The target was signal peptidase I from Bacteroidota, an enzyme that cleaves signal peptides from exported proteins. The sequence used may represent only one domain of it.

Target sequence: MNKDKHKKIIRDIGFSLLSEGKVIKIRADGYSMYPSVKPGSIVHIQAITEDTAPIPGEIVVWKRKSKFIVHRLIRIIQNNDNILYVTRGDSCSNEDAPDSADKLVGKVIRIEDPKGCITTGNDLIRKPYYLLNRSLVRILIIFRKLMRILH

The site combined a face of the N-terminal helix with neighbouring strands and loops, and the binder was a nanobody (VHH). All structures and binding outcomes described here came from computation, not from experiment.

Starting nanobody: QVQLVESGGGSVQAGGSLRLSCAASGNTSDLTIMGWFRQGPGKEREGVASISTENDTTYYTDSVKGRFTISQDNAKNTIYLQMNSLKPEDTAMYFCAGFILNADDSDDPGVFGYWGRGTQVTVSS

A model of the two together, with the target as the first chain:
Amino acid sequence: MNKDKHKKIIRDIGFSLLSEGKVIKIRADGYSMYPSVKPGSIVHIQAITEDTAPIPGEIVVWKRKSKFIVHRLIRIIQNNDNILYVTRGDSCSNEDAPDSADKLVGKVIRIEDPKGCITTGNDLIRKPYYLLNRSLVRILIIFRKLMRILH
Amino acid sequence: QVQLVESGGGSVQAGGSLRLSCAASGNTSDLTIMGWFRQGPGKEREGVASISTENDTTYYTDSVKGRFTISQDNAKNTIYLQMNSLKPEDTAMYFCAGFILNADDSDDPGVFGYWGRGTQVTVSS
């Protein structure tokens, strides 16, 4: 039985809900947005419309190869008649490749971390300290690997 | 950790009705989409109906539209499948499933699913 068939269907439903203007929840289990989005956090995603266009510093969601990618908007580039968005994870060493608005499916309006702390509104907008964030993630990964070995 | 327990299966004659229930327990607040899948004899598992837990939006496979209705009771963490005008072709093991959508940089990319043990539905001519 092909277990991956239902995963694509469920992801497509998620994208469809956003395109219908619904708010959806996505769990972020990685480190790319640490510490703003800690592993295990739930982010609430709103579709981008003319009235809800993202501004630099906000957290946005890409649809790339049927995947949700949650990164921070750094800047918007106008090149002739094309508008491109540049994003970066808060703990990533590099910016993402610029891409067009039709692949931005939403923006984060609420973050609930694993301890129940909630971030909304202007508190979502940040300029990250990338080197510090990367160093903290490296330490966290090493610590978690060590704890798994000891147990 | 989410546990899903189905109930309400059984045998019924064609044209009859059954109502399936699926009670979710554990850390259910992360579930974005819940639904019903079925696997008939010698067939692959297929989606039947699904519901967005936050906003009640529903989806159905074509073969059940107009006959089956999915619903939820958020206070009980339970979803239901009302099955009307049952046909012998609806005979299958029915599984409840709950899904979390994940960001790409997780260890389990895209979607993580919890599954119940299933409940048998048998529709006789």
């Amino acid at each position: 039985m092909n277990k991956d068939k239902h995963k694509k269907i469920i992801r497509d439903i998620g994208f469809s809900l956003l395109s219908e203007g619904k708010v959806i929840k996505i769990r972020a289990d990685g480190y790319s947005m640490y510490p703003s989005v800690k592993p295990g956090s739930i982010v609430h995603i709103q579709a981008i419309t003319e009235d809800t266009a993202p501004i630099p510093g906000e957290i946005v969601v890409w649809k790339r190869k049927s995947k949700f990618i949650v990164h921070r908007l750094i800047r918007i580039i106008q090149n002739n008649d094309n508008i491109l968005y540049v994003t970066r994870g808060d703990s990533c060493s590099n910016e993402d490749a610029p891409d067009s608005a039709d692949k931005l499916v939403g923006k984060v309006i609420r973050i609930e971390d694993p301890k129940g702390c909630i971030t909304t509104g202007n508190d979502l907008i940040r300029k990250p300290y990338y080197l510090l964030n990367r160093s903290l993630v490296r330490i966290l990964i090493i610590f978690r690997k060590l704890m798994r070995i000891l147990h | 950790q989410v546990q899903l327990v189905e109930s309400g299966g059984g045998s019924v004659q064609a044209g009859g009705s059954l109502r399936l229930s699926c009670a979710a327990s554990g850390n259910t607040s992360d579930l974005t989409i819940m639904g019903w899948f079925r696997q008939g004899p010698g067939k692959e598992r297929e989606g039947v109906a699904s519901i967005s837990t936050e906003n009640d939006t529903t989806y159905y496979t074509d073969s059940v539209k107009g006959r089956f209705t999915i619903s939820q009771d958020n206070a009980k963490n339970t979803i239901y499948l009302q099955m009307n005008s049952l046909k012998p072709e609806d005979t299958a093991m029915y599984f409840c499933a709950g899904f979390i959508l994940n960001a790409d940089d997780s260890d389990d990319p895209g979607v993580f699913g919890y599954w119940g043990r299933g409940t048998q539905v048998t529709v006789s001519s």

Residues were numbered sequentially along each chain, without an antibody numbering scheme. The target helix presented the hydrophobic I10, I13 and L17 alongside H6, K7 and R11, while a nearby strand carried K25 and R27. In the starting model, the binder's CDR3 lay against the helix and paired with the backbone of target R27 through L101 and A103. CDR1 reached both strand and helix, and CDR2 sat near target L17 and K22. Each variant was made from, and compared with, the best design up to that point, called the reference.

I33H in CDR1 together with N102S in CDR3 was predicted to be severely damaging. In the reference, binder I33 rested against target I10 and I13, and binder N102 formed a hydrogen bond with target D29. The variant could not be placed reliably on the target. A polar ring may have suited the hydrophobic helix poorly, and serine may have been too short for the hydrogen bond, but the two effects could not be separated.

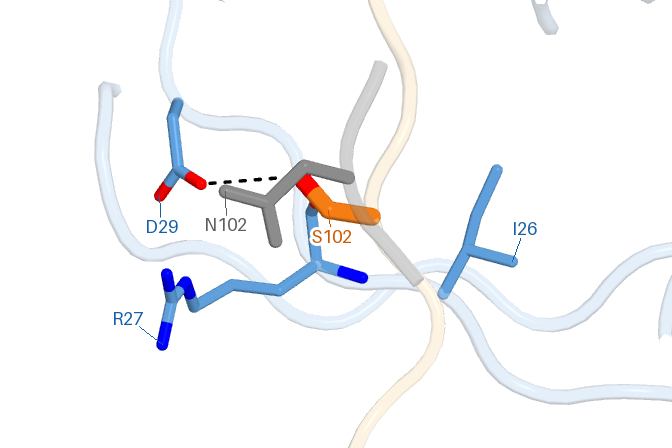
N102S is shown near target I26, R27 and D29, with the old side chain in gray, the new one in orange and the target residues in blue. These views use one predicted model apiece and draw its polar contacts as dashes; the text counts only contacts that most of the models share.

D30Y, in CDR1, was predicted to weaken binding. The aspartate had formed a salt bridge with target R27 and touched target I42, whereas the tyrosine variant had no dependable binding geometry. Loss of the negative charge beside the arginine was a plausible cause, as was the added bulk.

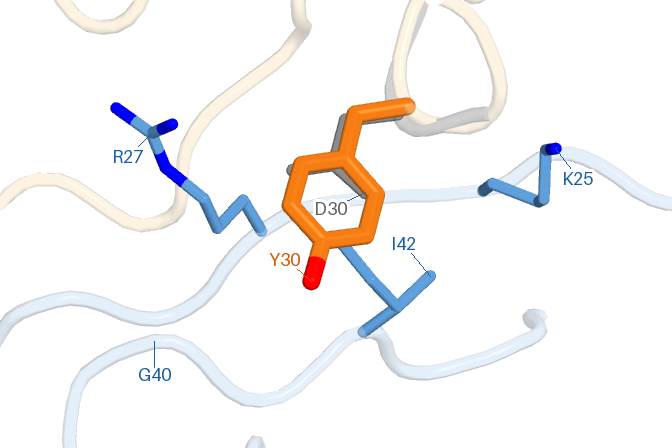
D30Y is shown with target K25, R27, G40 and I42.

Pairing the CDR3 substitutions N102R and V111A was predicted to weaken binding greatly. Binder N102 had bonded to target D29, and binder V111 had nestled among target K7, I10 and R11. The modelled complex was too uncertain to assign new contacts. Alanine may have left a gap against the helix, while arginine, although able in principle to pair with target D29, would also bring positive charge near target R27.

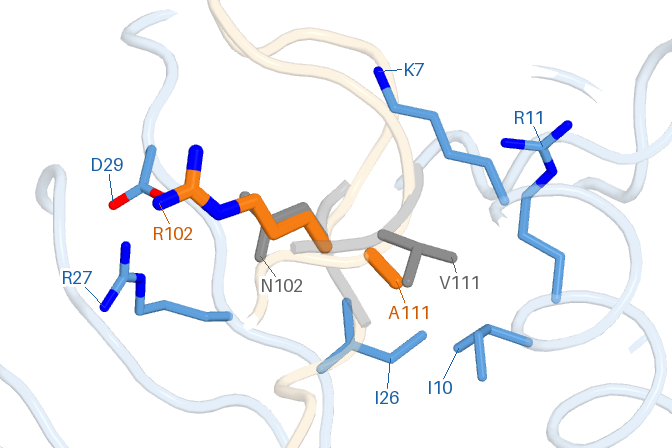
N102R and V111A are shown with target K7, I10, R11, I26, R27 and D29.

The CDR1 substitution S29I was predicted to be tolerated, with essentially no change, and was not carried forward. Serine and isoleucine both made a backbone hydrogen bond to target K25. Such a bond does not require a particular side chain, and the larger isoleucine found no additional partner.

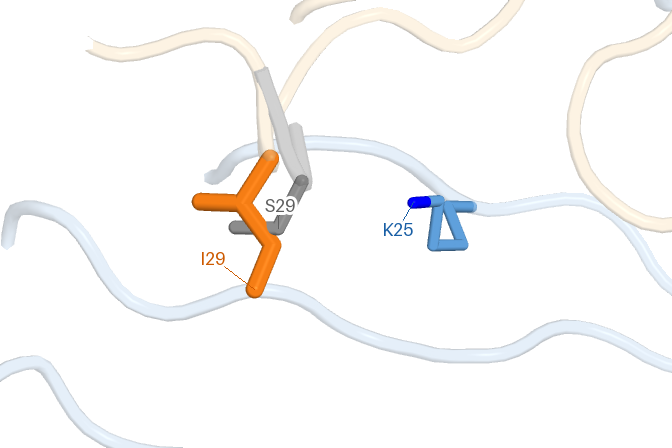
S29I is shown beside target K25.

A variant combining I100E and V111A in CDR3 was predicted to be highly damaging. Binder I100 had lain along target R27 and binder V111 against the helix, and no trustworthy placement emerged once both were replaced. Any attraction between the glutamate and target R27 apparently failed to make up for the lost hydrophobic surface. V111A had now appeared in two large predicted losses, which made it suspect, although neither variant isolated it.

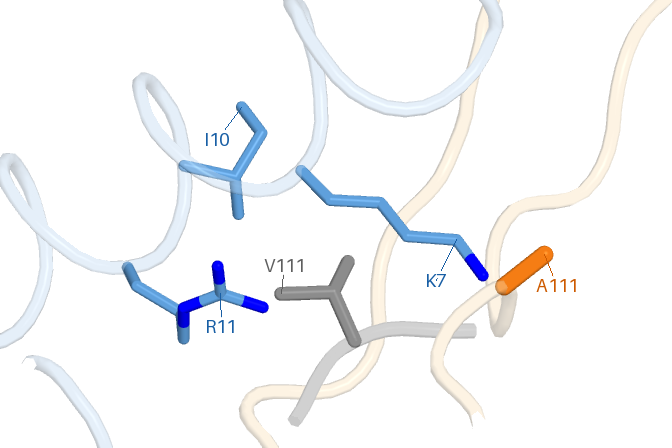
V111A is shown with target K7, I10 and R11, with the variant laid onto the pose of the reference.

Y59R in CDR2 with F99S in CDR3 was predicted to weaken binding sharply. Binder Y59 had covered target I13 and L17, and binder F99 had met target H6 and I10. The model could not settle on a position for the variant. Removing aromatic rings from both ends of the helical contact probably cost too much packing, though the share of each substitution was unknown.

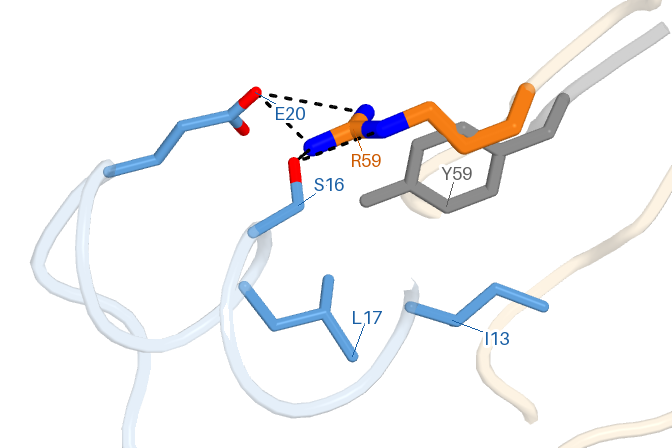
Y59R is shown with target I13, S16, L17 and E20.

N55Y, in CDR2, was predicted to strengthen binding greatly. The asparagine had touched only target K22. The tyrosine kept that contact, extended onto target V23 and formed a hydrogen bond with the V23 backbone. A longer side chain that combined a flat packing surface with a polar tip appeared to suit this loop, and the variant became the reference.

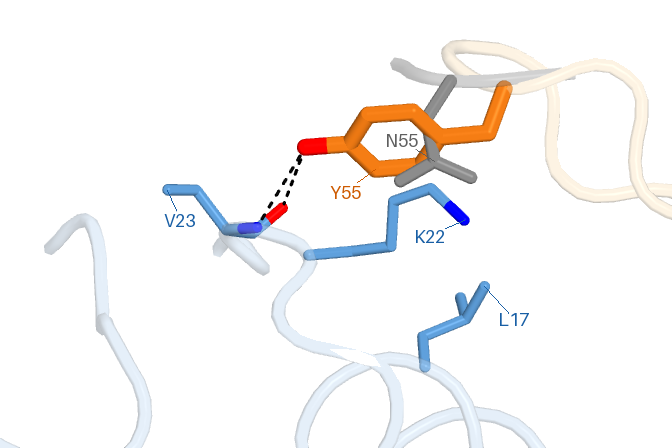
N55Y is shown with target L17, K22 and V23.

On that background, Y59V in CDR2 was predicted to be damaging. The tyrosine leaned on target I13 in the reference, but the valine made no persistent contact with the target. Hydrophobic character alone seemed insufficient at a position that needed enough length to reach the helix.

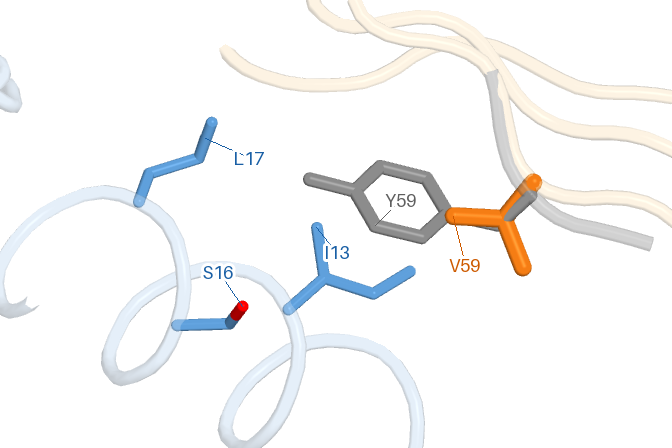
Y59V is shown with target I13, S16 and L17.

The CDR2 pair Y55H and Y59F was predicted to be tolerated, about level with the reference, which was retained. Binder H55 kept the contact with target K22 and the hydrogen bond to the V23 backbone, but lost the packing against V23. Binder F59 reached target L17 as well as I13, and binder T57 also gained contact with L17. Either both substitutions were nearly neutral, or a loss at one was offset by a gain at the other.

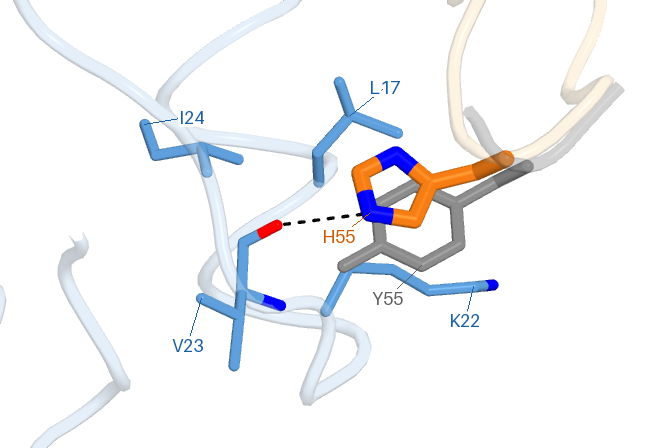
Y55H is shown with target L17, K22, V23 and I24.

S29Y in CDR1 together with S52A in CDR2 was predicted to be advantageous. Binder S29 only grazed target K25 in the reference. Y29 made a backbone hydrogen bond to K25, lay against it and target E112, and hydrogen-bonded to E112 as well. Binder position 52 touched target L17 both before and after. Elsewhere, binder D30 regained its salt bridge with target R27, while binder L101 lost contact with target I26. The new contacts pointed to the tyrosine, whose reach and hydroxyl the earlier isoleucine lacked, but alanine beside a leucine may also have helped. Both substitutions were carried forward.

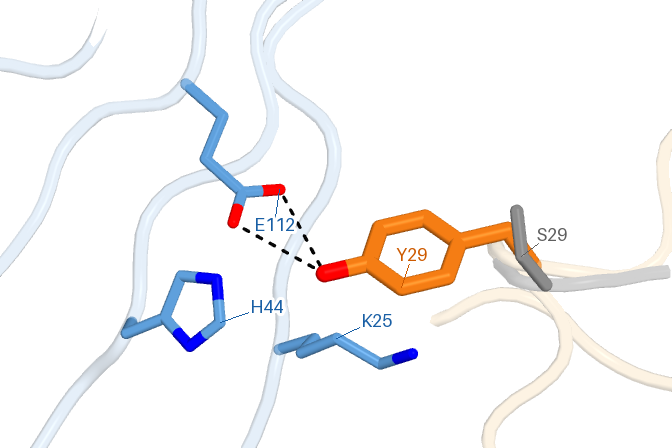
S29Y is shown with target K25, H44 and E112.

V111I, in CDR3, was predicted to weaken binding. Isoleucine met the same target residues as valine, K7, I10 and R11, and binder L101 recovered its contact with target I26. The contacts therefore did not explain the result. The extra carbon may have fitted less comfortably against the helix, and valine was kept.

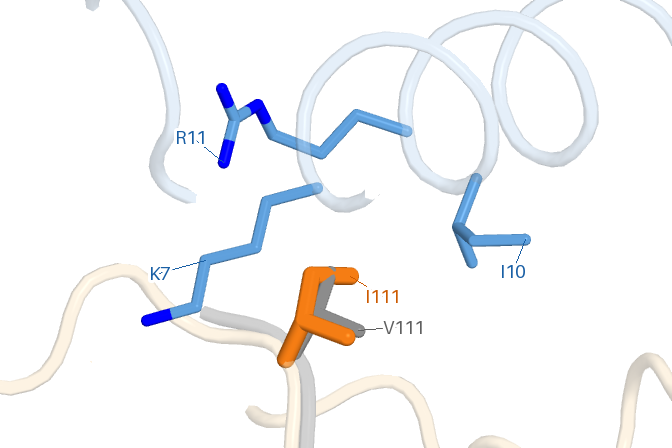
V111I is shown with target K7, I10 and R11.

Introducing L101F and P109D into CDR3 was predicted to strengthen binding. Binder L101 had sat between target I10 and F68. The phenylalanine preserved those contacts and the backbone pairing with target R27, and also reached target G14, I24 and I26, apparently filling more of the groove between helix and strand. At binder position 109, the proline's contact with target K7 gave way to a backbone hydrogen bond to target R11, and a negative charge may have suited this basic stretch. The hydrogen bond from binder N102 to target D29 was lost. The pair entered the reference together, with their separate contributions unresolved.

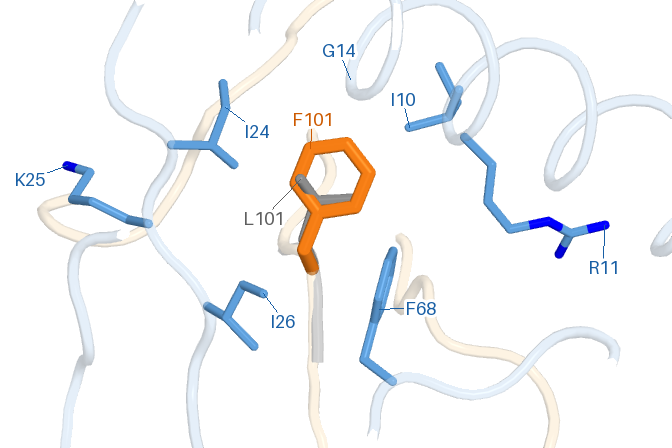
L101F is shown with target I10, R11, G14, I24, K25, I26 and F68.

F101M with D107K, both in CDR3, was predicted to be damaging. Methionine held on to target I10, I26 and F68 and to the backbone pairing with R27, but no longer reached G14 or I24. Binder D107 had only brushed target K67, whereas the lysine placed a positive charge close to target R27. A less well filled groove, charge repulsion or both could have accounted for the loss, which the return of the bond between binder N102 and target D29 did not offset.

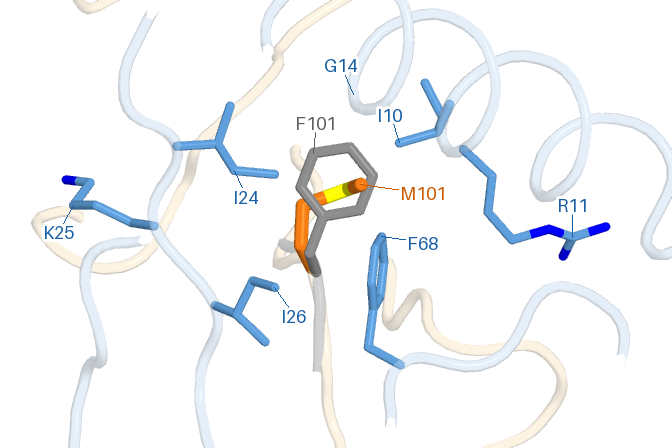
F101M is shown with target I10, R11, G14, I24, K25, I26 and F68.

The single CDR3 substitution F99L was predicted to weaken binding greatly. Phenylalanine had contacted target H6 and I10, and leucine kept only I10. Binder Y29 also lost a contact with target I42, while binder N102 regained its bond to target D29. So large an effect from exchanging one hydrophobic residue for another suggested that the aromatic ring against the histidine helped to seat the nanobody.

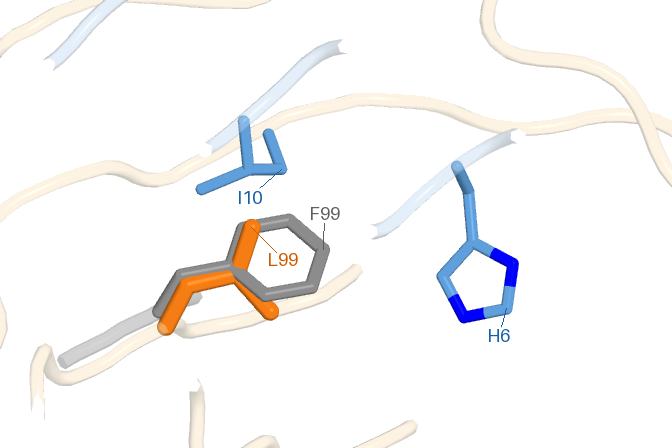
F99L is shown with target H6 and I10.

In CDR1, L31Y combined with I33E was predicted to be damaging. Binder L31 had made only marginal contact with target K25, and binder I33 had rested on target I10 and I13. Neither replacement held a stable contact, and the nanobody shifted. Binder T32 gained contact with target K25, and framework F37 with target I9 and I13, but binder Y29 lost its hydrogen bonds to target K25 and E112 and its contact with I42. A carboxylate facing the hydrophobic helix was a likely cause, although a role for L31Y could not be excluded.

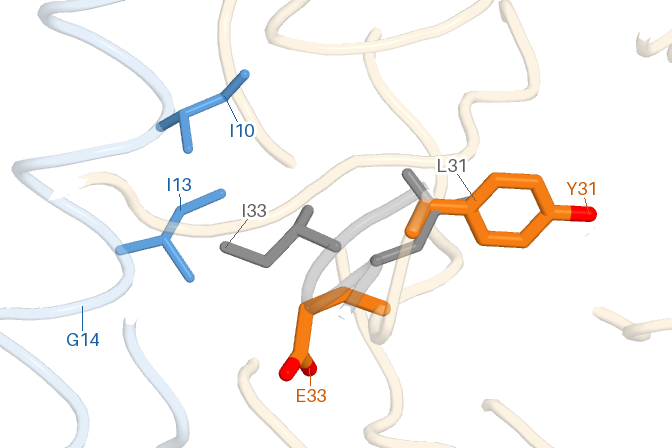
I33E and L31Y are shown with target I10, I13 and G14.

The best design overall carried S29Y, S52A, N55Y, L101F and P109D. It was predicted to bind far more strongly than the starting nanobody, and its interface was modelled with confidence.

Final nanobody: QVQLVESGGGSVQAGGSLRLSCAASGNTYDLTIMGWFRQGPGKEREGVASIATEYDTTYYTDSVKGRFTISQDNAKNTIYLQMNSLKPEDTAMYFCAGFIFNADDSDDDGVFGYWGRGTQVTVSS

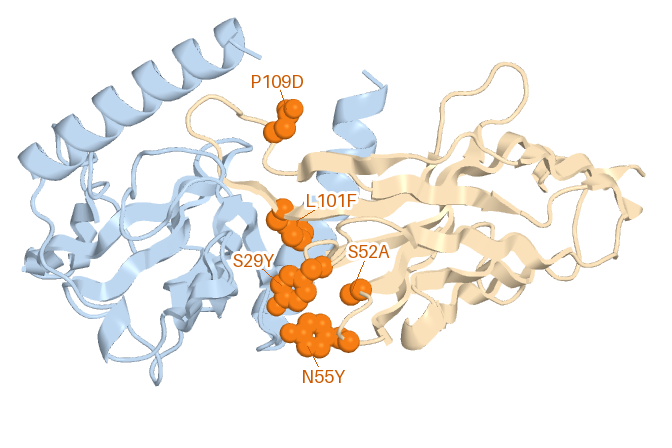
The whole final complex is shown with the target in pale blue, the binder in pale orange and the side chains that differ from the start as orange spheres.

Taken together, the predictions favored a binder that covered the target helix with hydrophobic side chains while pairing with the backbone of target R27 through binder positions 101 and 103. Single substitutions gave the clearest preferences: phenylalanine at binder position 99 against target H6 and I10, valine at 111 among target K7, I10 and R11, and tyrosine at 55 against target K22 and V23. They also supported aspartate at 30 opposite target R27 and an aromatic side chain at 59 long enough to reach target I13. Histidine at 55 with phenylalanine at 59 was an acceptable alternative. On the weaker evidence of paired substitutions, the predictions favored phenylalanine at 101 in the groove with aspartate at 109, tyrosine at 29 reaching target E112 with alanine at 52, and retention of the isoleucines at 33 and 100.

The predictions argued against shrinking the aromatic residues that faced the helix and groove, replacing hydrophobic contacts with polar or charged side chains, and changing the size of binder V111. Positive charge near target R27 also looked unfavorable, though it was never tested alone. The hydrogen bond from binder N102 to target D29 appeared dispensable, and close aromatic packing against the helix and its neighbouring strand and loop seemed to matter more.